# Designing a helical binder for a cupin's acidic, aromatic face

The surface covered here is a patch of strands and loops on a cupin 2 conserved barrel domain-containing protein from Parcubacteria group. Aromatic rings sit among acidic side chains on the strands, and the neighboring loops bring prolines, histidines and a threonine. The binder is a small helical protein of 88 residues.

Every structure and outcome below is computed, from models of the interface and scores derived from them; nothing has been measured at the bench.

Target sequence: MESKEQKIEELKQKGYDPVYVWDAEPNEEDPDHTHPFDTHLIILGGEIEIRMENKSIILQSGNVIDILREKVHYGKAGIQGCRYIVAEKH

Starting binder sequence: VPNTVYLSEFTPEQRKVAIIAIKRAIKRLETMEENPSPDSKRIIGALERMLEAAEGGRDFEASPEDHRSAVEAVAAQNSQLLPLLLAR

In silico complex, binder last:
């Protein structure tokens, strides 16, 4: 299994900038919102619910999701929080 | 008052969302490798002041340049905050 550092470097080689880790606190909630850039998330630990187009998915360690720019989405970290890589493509 | 974000007028929920967005903006700028600049340090400083104001329930007042940069950085993290950030 790739290390966090290897995943980050691979994303930078693919043209993502910045690439950083976010540690969401337990039950941290992001109501519906958008970004003006594409986002690639890689879950490192814990879990997070992502809801788009009224469909929810629970992501856990190793899971990946792409959220395209201007796509409305909601996020909620699980009861133990969630640690994940955030990679932006502009 | 120009160049002011009226954080004292946010609801508690709006302020909580804003605080998370400000923290994300700071983290993002601290980790960008492609050309951290004197502007990055200035913008982080402005965001740290905005964070302190938000946590204290106080308005954020800044120079025109700091205000614009901070608002842009926060809105990039949550575009639905933009109307609140620009409200007069």

The binder's helix 1 lies along the strands. Its R24 faces the target's W22, E28 and D30, K27 rests on Y20 and W22, and R28 reaches E88 and H90. The start of helix 4, with the residues just before it, meets the target's loop from D32 to P36. Each step changes the parent sequence, meaning the best design so far, and a change is kept only if the prediction improves.

## Step 1: R24->L/R28->T/E33->D

Two of these swaps fall on helix 1. R24 packs on the target's W22, forms salt bridges with E28 and D30, and hydrogen-bonds to Y84. R28 packs on P18 and Y20 and pairs with E88. E33, in the loop after the helix, has no steady target contact.

Following R24->L/R28->T/E33->D, binding to the target is predicted to be greatly reduced, so the parent sequence stays. The model finds no reliable placement for the variant, leaving no new contacts to read. A likely factor is the loss of two positive charges facing acidic residues, though the three swaps are not separated.

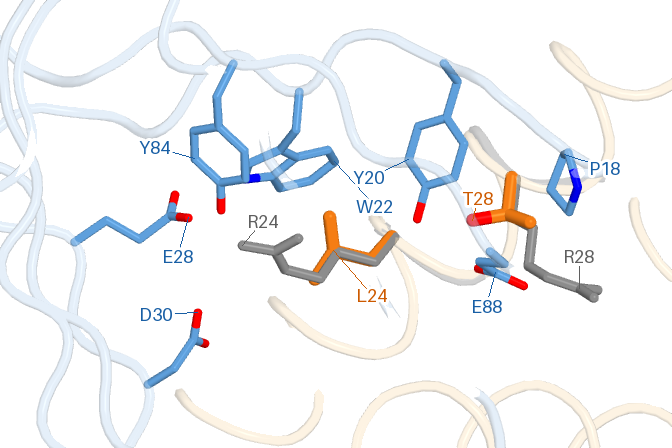
Binder swaps R24->L and R28->T near target residues P18, Y20, W22, E28, D30, Y84 and E88, with old side chains gray, new ones orange and the target's residues blue. Here and below, any dashes link polar atoms that lie close in one sampled model; the text follows the consensus of the predictions, so the two can differ.

## Step 2: K27->E/E34->I/Q80->E

K27 on helix 1 packs on the target's Y20 and W22. E34, in the loop, touches nothing steadily. Q80 on helix 4 packs on H33, and its side chain hydrogen-bonds to the backbone of D32.

The likely effect of K27->E/E34->I/Q80->E is that binding gets much weaker, and none of the three is kept. The modelled pose is too uncertain to show what replaces the old contacts. Two new negative charges near an acidic surface may well be unwelcome, but the group can't say which swap matters most.

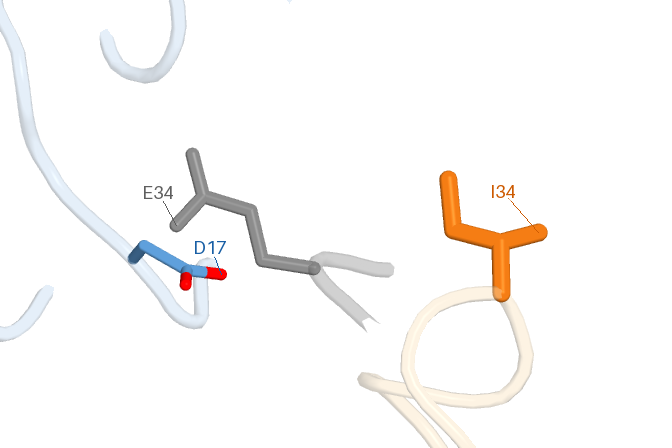
The binder swap E34->I, shown with target residue D17.

## Step 3: V17->I/R24->Y/E34->D

V17, early in helix 1, packs on the target's P31. R24 holds its place against W22, E28, D30 and Y84, while E34 remains without a steady partner.

The triple mutant V17->I/R24->Y/E34->D is classed, by prediction, as affinity-reducing, and the parent sequence is unchanged. The new contacts can't be read with confidence. Tyrosine offers an aromatic ring but not arginine's positive charge, which may be part of the cost beside E28 and D30.

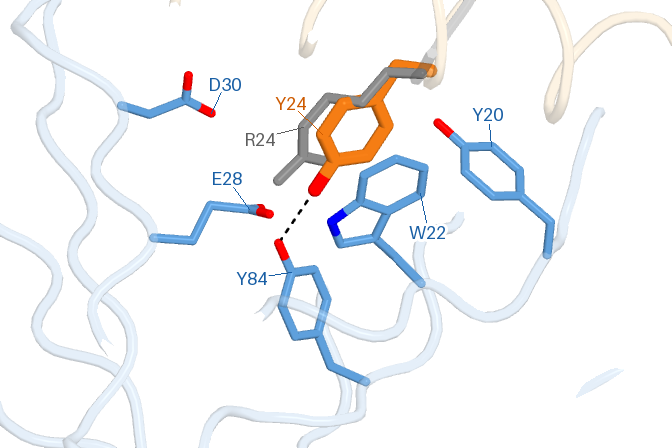
The binder swap R24->Y among target residues Y20, W22, E28, D30 and Y84.

## Step 4: Q80->R

This single swap exchanges a neutral polar side chain for a longer, positively charged one. Q80 packs on the target's H33 and hydrogen-bonds through its side chain to the backbone of D32.

Under Q80->R, predicted affinity for the target holds steady, so the parent sequence keeps its glutamine. R80 makes the same two contacts. That probably explains the level result: both side chains are polar and long enough to do this job.

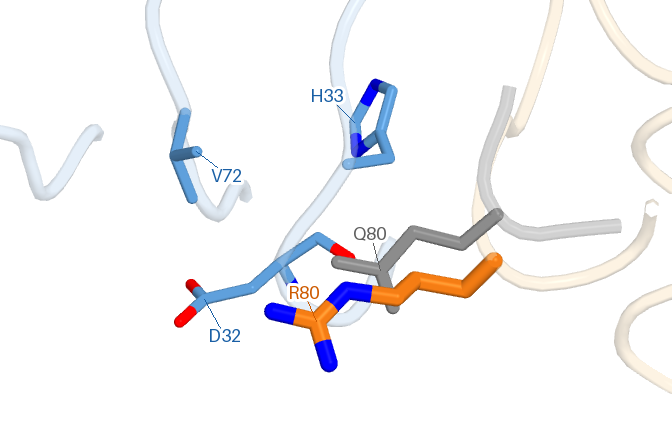
The binder swap Q80->R beside target residues D32, H33 and V72.

## Step 5: E13->V/R28->Y/S79->Y

E13 sits on helix 1 without a steady target contact. R28 packs on the target's P18, Y20 and E88, forms a salt bridge with E88 and hydrogen-bonds to H90. S79, at the start of helix 4, hydrogen-bonds to T34, including its backbone.

Put simply, E13->V/R28->Y/S79->Y is predicted to make this binder stick to the target much less tightly, and it is set aside. No dependable pose emerges. One plausible reason is that tyrosine can't replace the charge pairing of R28 with E88; the much bulkier residue at 79 could also contribute.

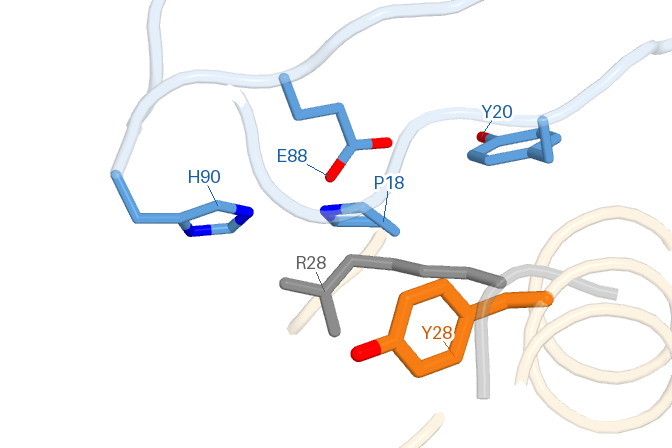
The binder swap R28->Y near target residues P18, Y20, E88 and H90.

## Step 6: E34->D

E34 is in the loop after helix 1, with no steady contact to the target. The swap to aspartate shortens the side chain and keeps its negative charge.

Following E34->D, binding to the target is predicted to be essentially unaltered, and the parent sequence keeps E34. D34 comes only marginally within reach of the target's K12. With the charge retained and so little contact either way, a flat result is unsurprising.

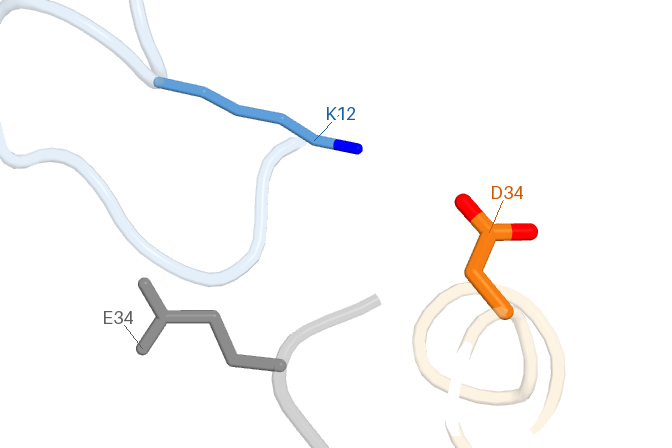
The binder swap E34->D with target residue K12.

## Step 7: R28->T/E33->D/A76->D

R28 on helix 1 has its salt bridge with the target's E88. E33 in the loop has no steady contact. A76 on helix 3 packs on P36, and its backbone hydrogen-bonds to H35.

The likely effect of R28->T/E33->D/A76->D is that binding gets much stronger, so all three swaps enter the parent sequence. T28 gives up the salt bridge but packs on P18 and hydrogen-bonds to E88. D33 gains a salt bridge with K12, although it also sits near the like-charged D17. D76 keeps both contacts of the old alanine, and M32 now touches D17 and H90. The new charge pair with K12 may help, but no single swap can be given the credit.

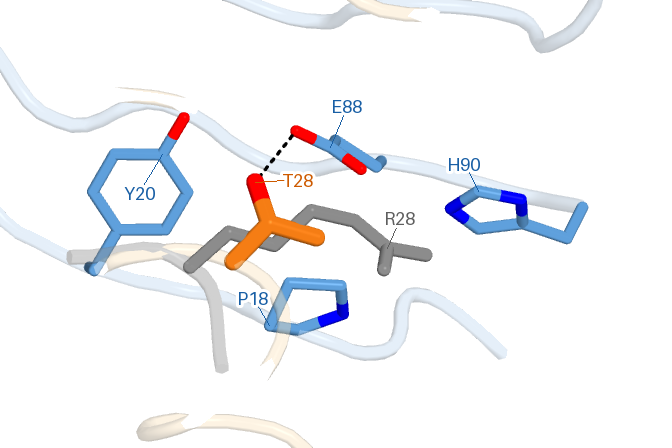
The binder swap R28->T near target residues P18, Y20, E88 and H90.

## Step 8: T31->N

T31 lies near the end of helix 1 and packs on the target's P18 and Y20. Asparagine brings a polar amide in place of threonine's hydroxyl and methyl groups.

The single mutant T31->N is classed, by prediction, as affinity-enhancing, and N31 joins the parent sequence. N31 still packs on Y20, and its side chain hydrogen-bonds to the backbone of V21. The whole pose also shifts: I20 moves from E28 to P31, V17 leaves P31, R24 trades its bond to Y84 for packing on D30, and K27 now bonds to the backbone of D23. The added polar contact probably helps, though the shift may matter as much.

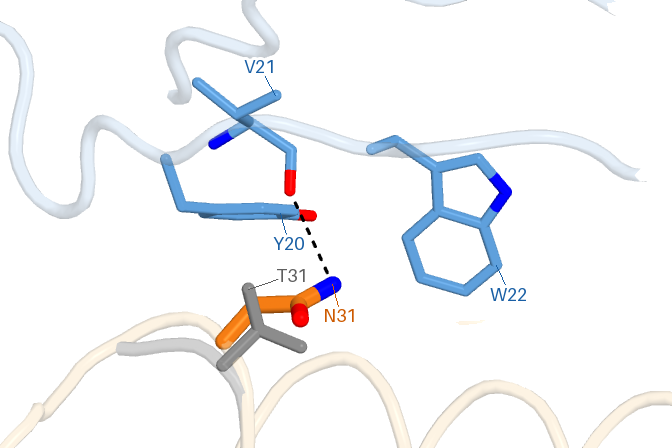
The binder swap T31->N beside target residues Y20, V21 and W22.

## Step 9: R24->V/K27->S/D76->E

In the shifted pose, R24 packs on the target's W22 and D30, with salt bridges to E28 and D30. K27 packs on W22, pairs with E28, and bonds to the backbone of D23. D76 packs on F37, and its backbone hydrogen-bonds to H35.

Under R24->V/K27->S/D76->E, predicted affinity for the target goes down sharply, and the parent sequence stands. The model offers no trustworthy placement. Removing two positive charges that face E28 is the likeliest problem, with the effect of D76->E left unresolved.

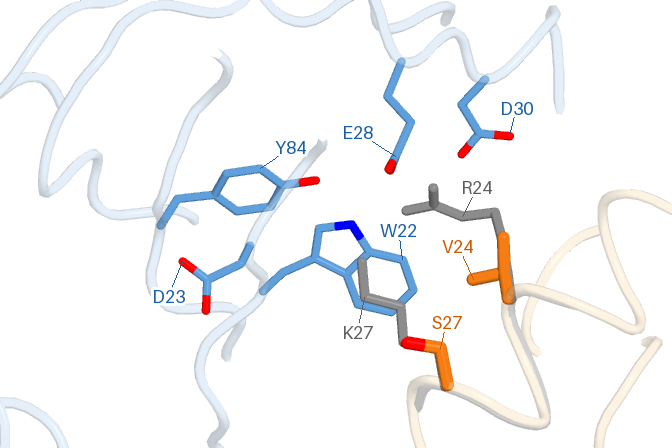
Binder swaps R24->V and K27->S near target residues W22, D23, E28, D30 and Y84.

## Step 10: H67->F/D76->S/Q80->A

H67 on helix 3 makes no steady target contact. D76 packs on the target's F37 while its backbone bonds to H35, and Q80 packs on T34.

Put simply, H67->F/D76->S/Q80->A is predicted to make this binder stick to the target much less tightly, so these swaps go no further. S76 keeps the backbone bond to H35 but not the packing on F37. A80 only grazes T34, and the nearby S79 loses P36. These are modest changes, and they don't fully explain so large a predicted drop.

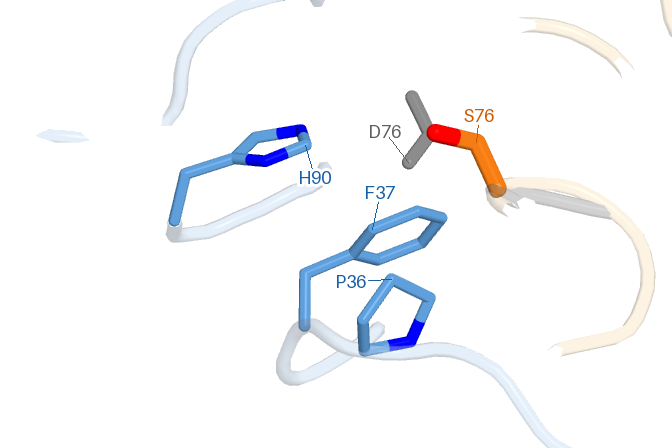
The binder swap D76->S near target residues P36, F37 and H90.

## Step 11: R24->H/M32->Y/N78->Y

R24 holds its salt bridges with the target's E28 and D30. M32, at the end of helix 1, packs on P18 and Y20. N78, in the loop before helix 4, packs on H33 and hydrogen-bonds through its side chain to the backbone of T34.

Following R24->H/M32->Y/N78->Y, binding to the target is predicted to be greatly reduced, and the parent sequence is retained. H24 touches W22 and Y20 but forms neither salt bridge. Y32 reaches D17, P18 and H90, while Y78 turns to D30. New contacts do form, so the missing charge pairs at position 24 are a reasonable suspect, not a proven one.

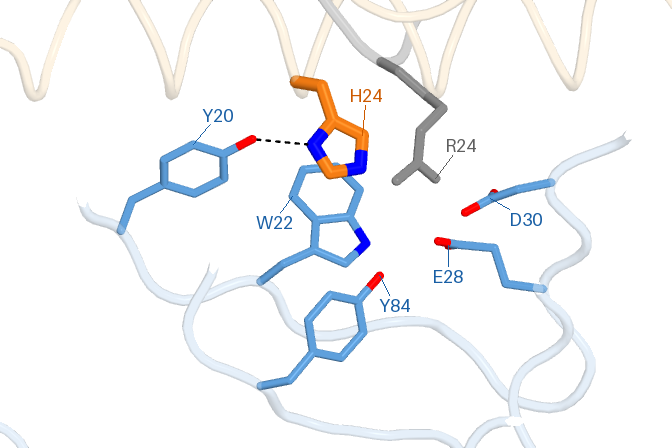
The binder swap R24->H among target residues Y20, W22, E28, D30 and Y84.

## Step 12: T28->R/A75->V/L82->A

T28 packs on the target's Y20. A75 on helix 3 lies at the edge of P36, and L82 on helix 4 has no steady target contact.

The likely effect of T28->R/A75->V/L82->A is that binding gets much weaker, so T28 remains in the parent sequence. Yet R28 regains its salt bridge with E88 and its bond to H90. The pose slides back toward the earlier one, and K27 loses its bond to the backbone of D23. The contacts don't settle the matter; the swaps at 75 and 82 may disturb the binder's own packing.

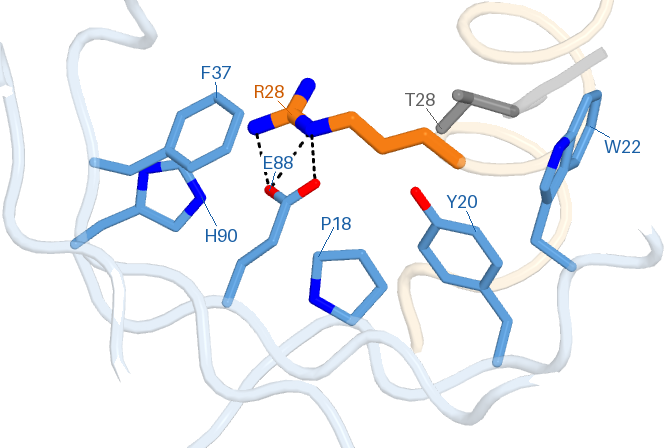
The binder swap T28->R near target residues P18, Y20, W22, F37, E88 and H90.

## Step 13: Q80->R

The swap is familiar, but the surroundings have changed: Q80 now packs on the target's T34.

The mutant Q80->R is classed, by prediction, as affinity-neutral, and glutamine stays. R80 still packs on T34 and adds a hydrogen bond from its own backbone. The position seems tolerant of a long polar side chain in this pose too.

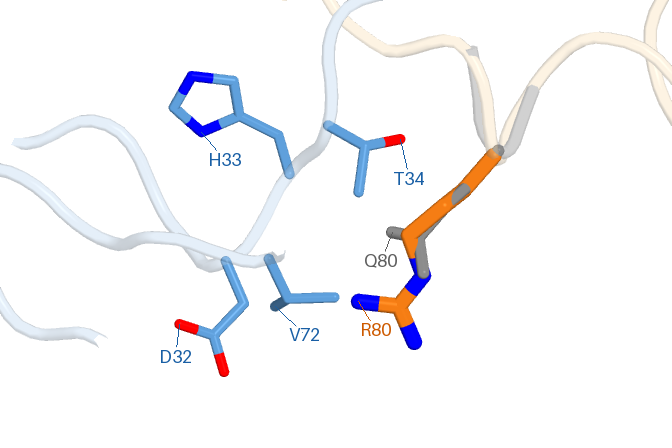
The binder swap Q80->R beside target residues D32, H33, T34 and V72.

## Step 14: R24->M/S79->Q/Q80->M

R24 pairs with the target's E28 and D30. S79 shares a backbone-to-backbone hydrogen bond with T34, packs on P36, and uses its side chain to bond to T34 and E70. Q80 packs on T34.

Under R24->M/S79->Q/Q80->M, predicted affinity for the target goes down by a wide margin, and the parent sequence holds. M24 still packs on W22, E28 and D30 but can't form salt bridges. Q79 keeps the backbone bond and loses the side-chain ones, while M80 packs on H33 and T34. Lost charge pairing is the likely main cost, though the swaps remain tangled together.

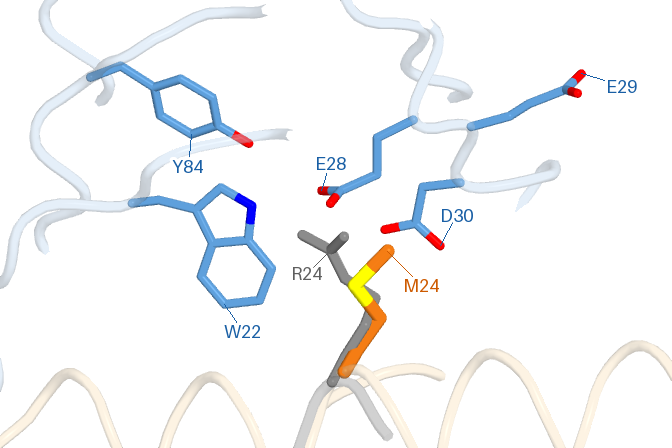
The binder swap R24->M near target residues W22, E28, E29, D30 and Y84.

## Step 15: T28->R/M32->I/D76->S

T28 packs on the target's Y20, M32 on P18 and Y20, and D76 on F37, with a backbone bond to H35.

Put simply, T28->R/M32->I/D76->S is predicted to make this binder stick to the target more tightly, and all three swaps are carried forward. R28 still packs on Y20 and gains a salt bridge with E88. I32 and S76 reproduce the contacts of the residues they replace. The restored charge pair is the clearest visible gain, but the swaps were not tested apart.

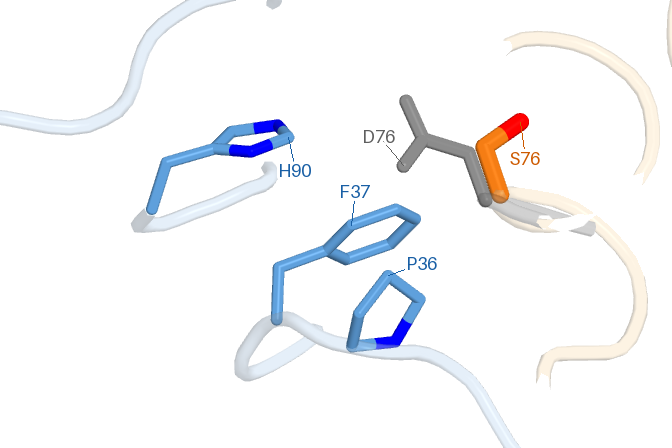
The binder swap D76->S near target residues P36, F37 and H90.

## Step 16: R28->N

R28 packs on the target's Y20 and forms a salt bridge with E88. Asparagine is shorter and polar but uncharged.

Following R28->N, binding to the target is predicted to be greatly reduced, so R28 stays. N28 hydrogen-bonds to E88 and packs on P18, but the salt bridge is gone. The pose also shifts, costing K27 its bond to the backbone of D23. Here a neutral hydrogen bond seems a poor substitute for a full charge pair.

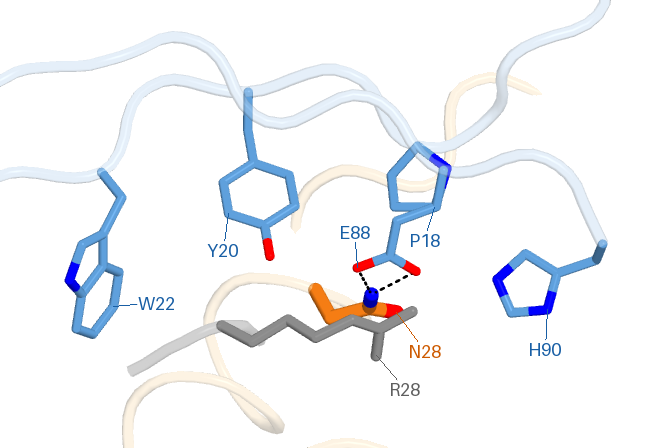
The binder swap R28->N near target residues P18, Y20, W22, E88 and H90.

## Step 17: I20->L/R28->V/I32->Y

I20 packs on the target's P31, R28 pairs with E88, and I32 packs on P18 and Y20.

The likely effect of I20->L/R28->V/I32->Y is that binding gets much weaker, and the parent sequence is kept. L20 moves to W22 and E28, V28 packs on P18 and Y20, and Y32 touches D17 and P18. The pose shifts, and K27 loses its salt bridge with E28. Losing positive charge opposite E88 is a likely contributor, alongside two other swaps.

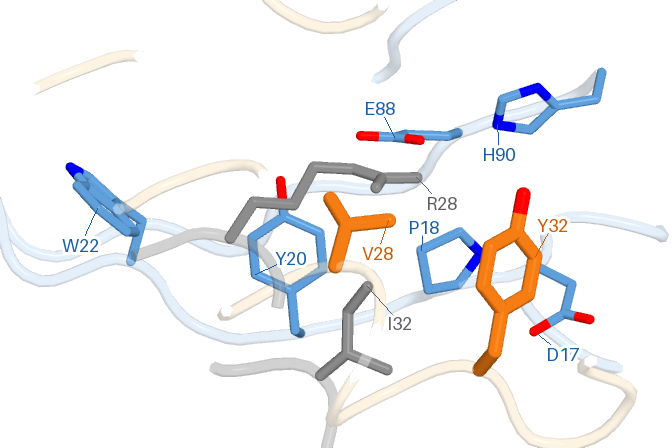
Binder swaps R28->V and I32->Y near target residues D17, P18, Y20, W22, E88 and H90.

## The best design

The best design is the parent sequence left by step 15. It differs from the start by T31->N, M32->I, E33->D and A76->S, and its predicted binding is much stronger than the starting design's.

Final binder sequence: VPNTVYLSEFTPEQRKVAIIAIKRAIKRLENIDENPSPDSKRIIGALERMLEAAEGGRDFEASPEDHRSAVEAVASQNSQLLPLLLAR

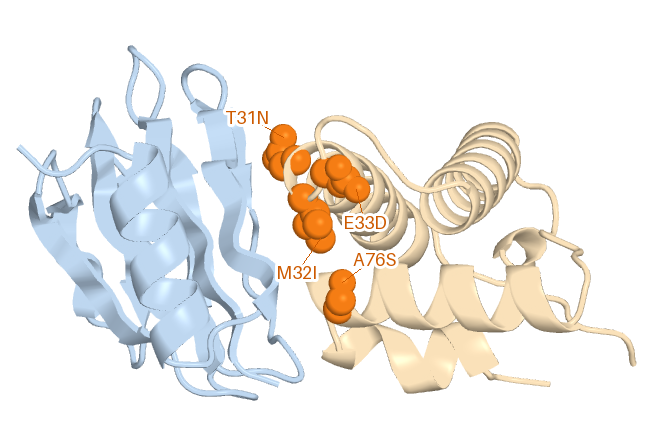
The whole final complex, with the target pale blue, the binder pale orange, and the side chains that differ from the start as orange spheres.

## What this target wants from a binder

The predictions favor positive charge along helix 1. R24 faces the target's E28 and D30, and every group that replaced it, with L, Y, V, H or M, scored worse, though it was never swapped alone. K27 sits by W22, D23 and E28, and the groups bringing E or S there also fell. At position 28, arginine opposite E88 looks best in the final setting, where asparagine alone is costly. Still, threonine belonged to an earlier improving group, so this preference depends on context.

Near the end of that helix, N31 is the best-supported change: tested alone, it improved the prediction while bonding to the backbone of V21. Position 32 seems to suit a compact hydrophobic residue against P18 and Y20; both groups with tyrosine there fell.

On the loop side, small side chains look safest. Position 76 accepts alanine, aspartate or serine while its backbone holds H35, although serine appeared in both a falling and a rising group. S79 suits T34, and the groups replacing it with Y or Q fell. Position 80 tolerates glutamine or arginine equally; E, A and M appeared only in groups that fell.

What to avoid, on these predictions, is giving up positive charge opposite E28, D30 and E88, or adding negative charge nearby. Fresh contacts alone are no guarantee: several variants gained some and still scored much worse.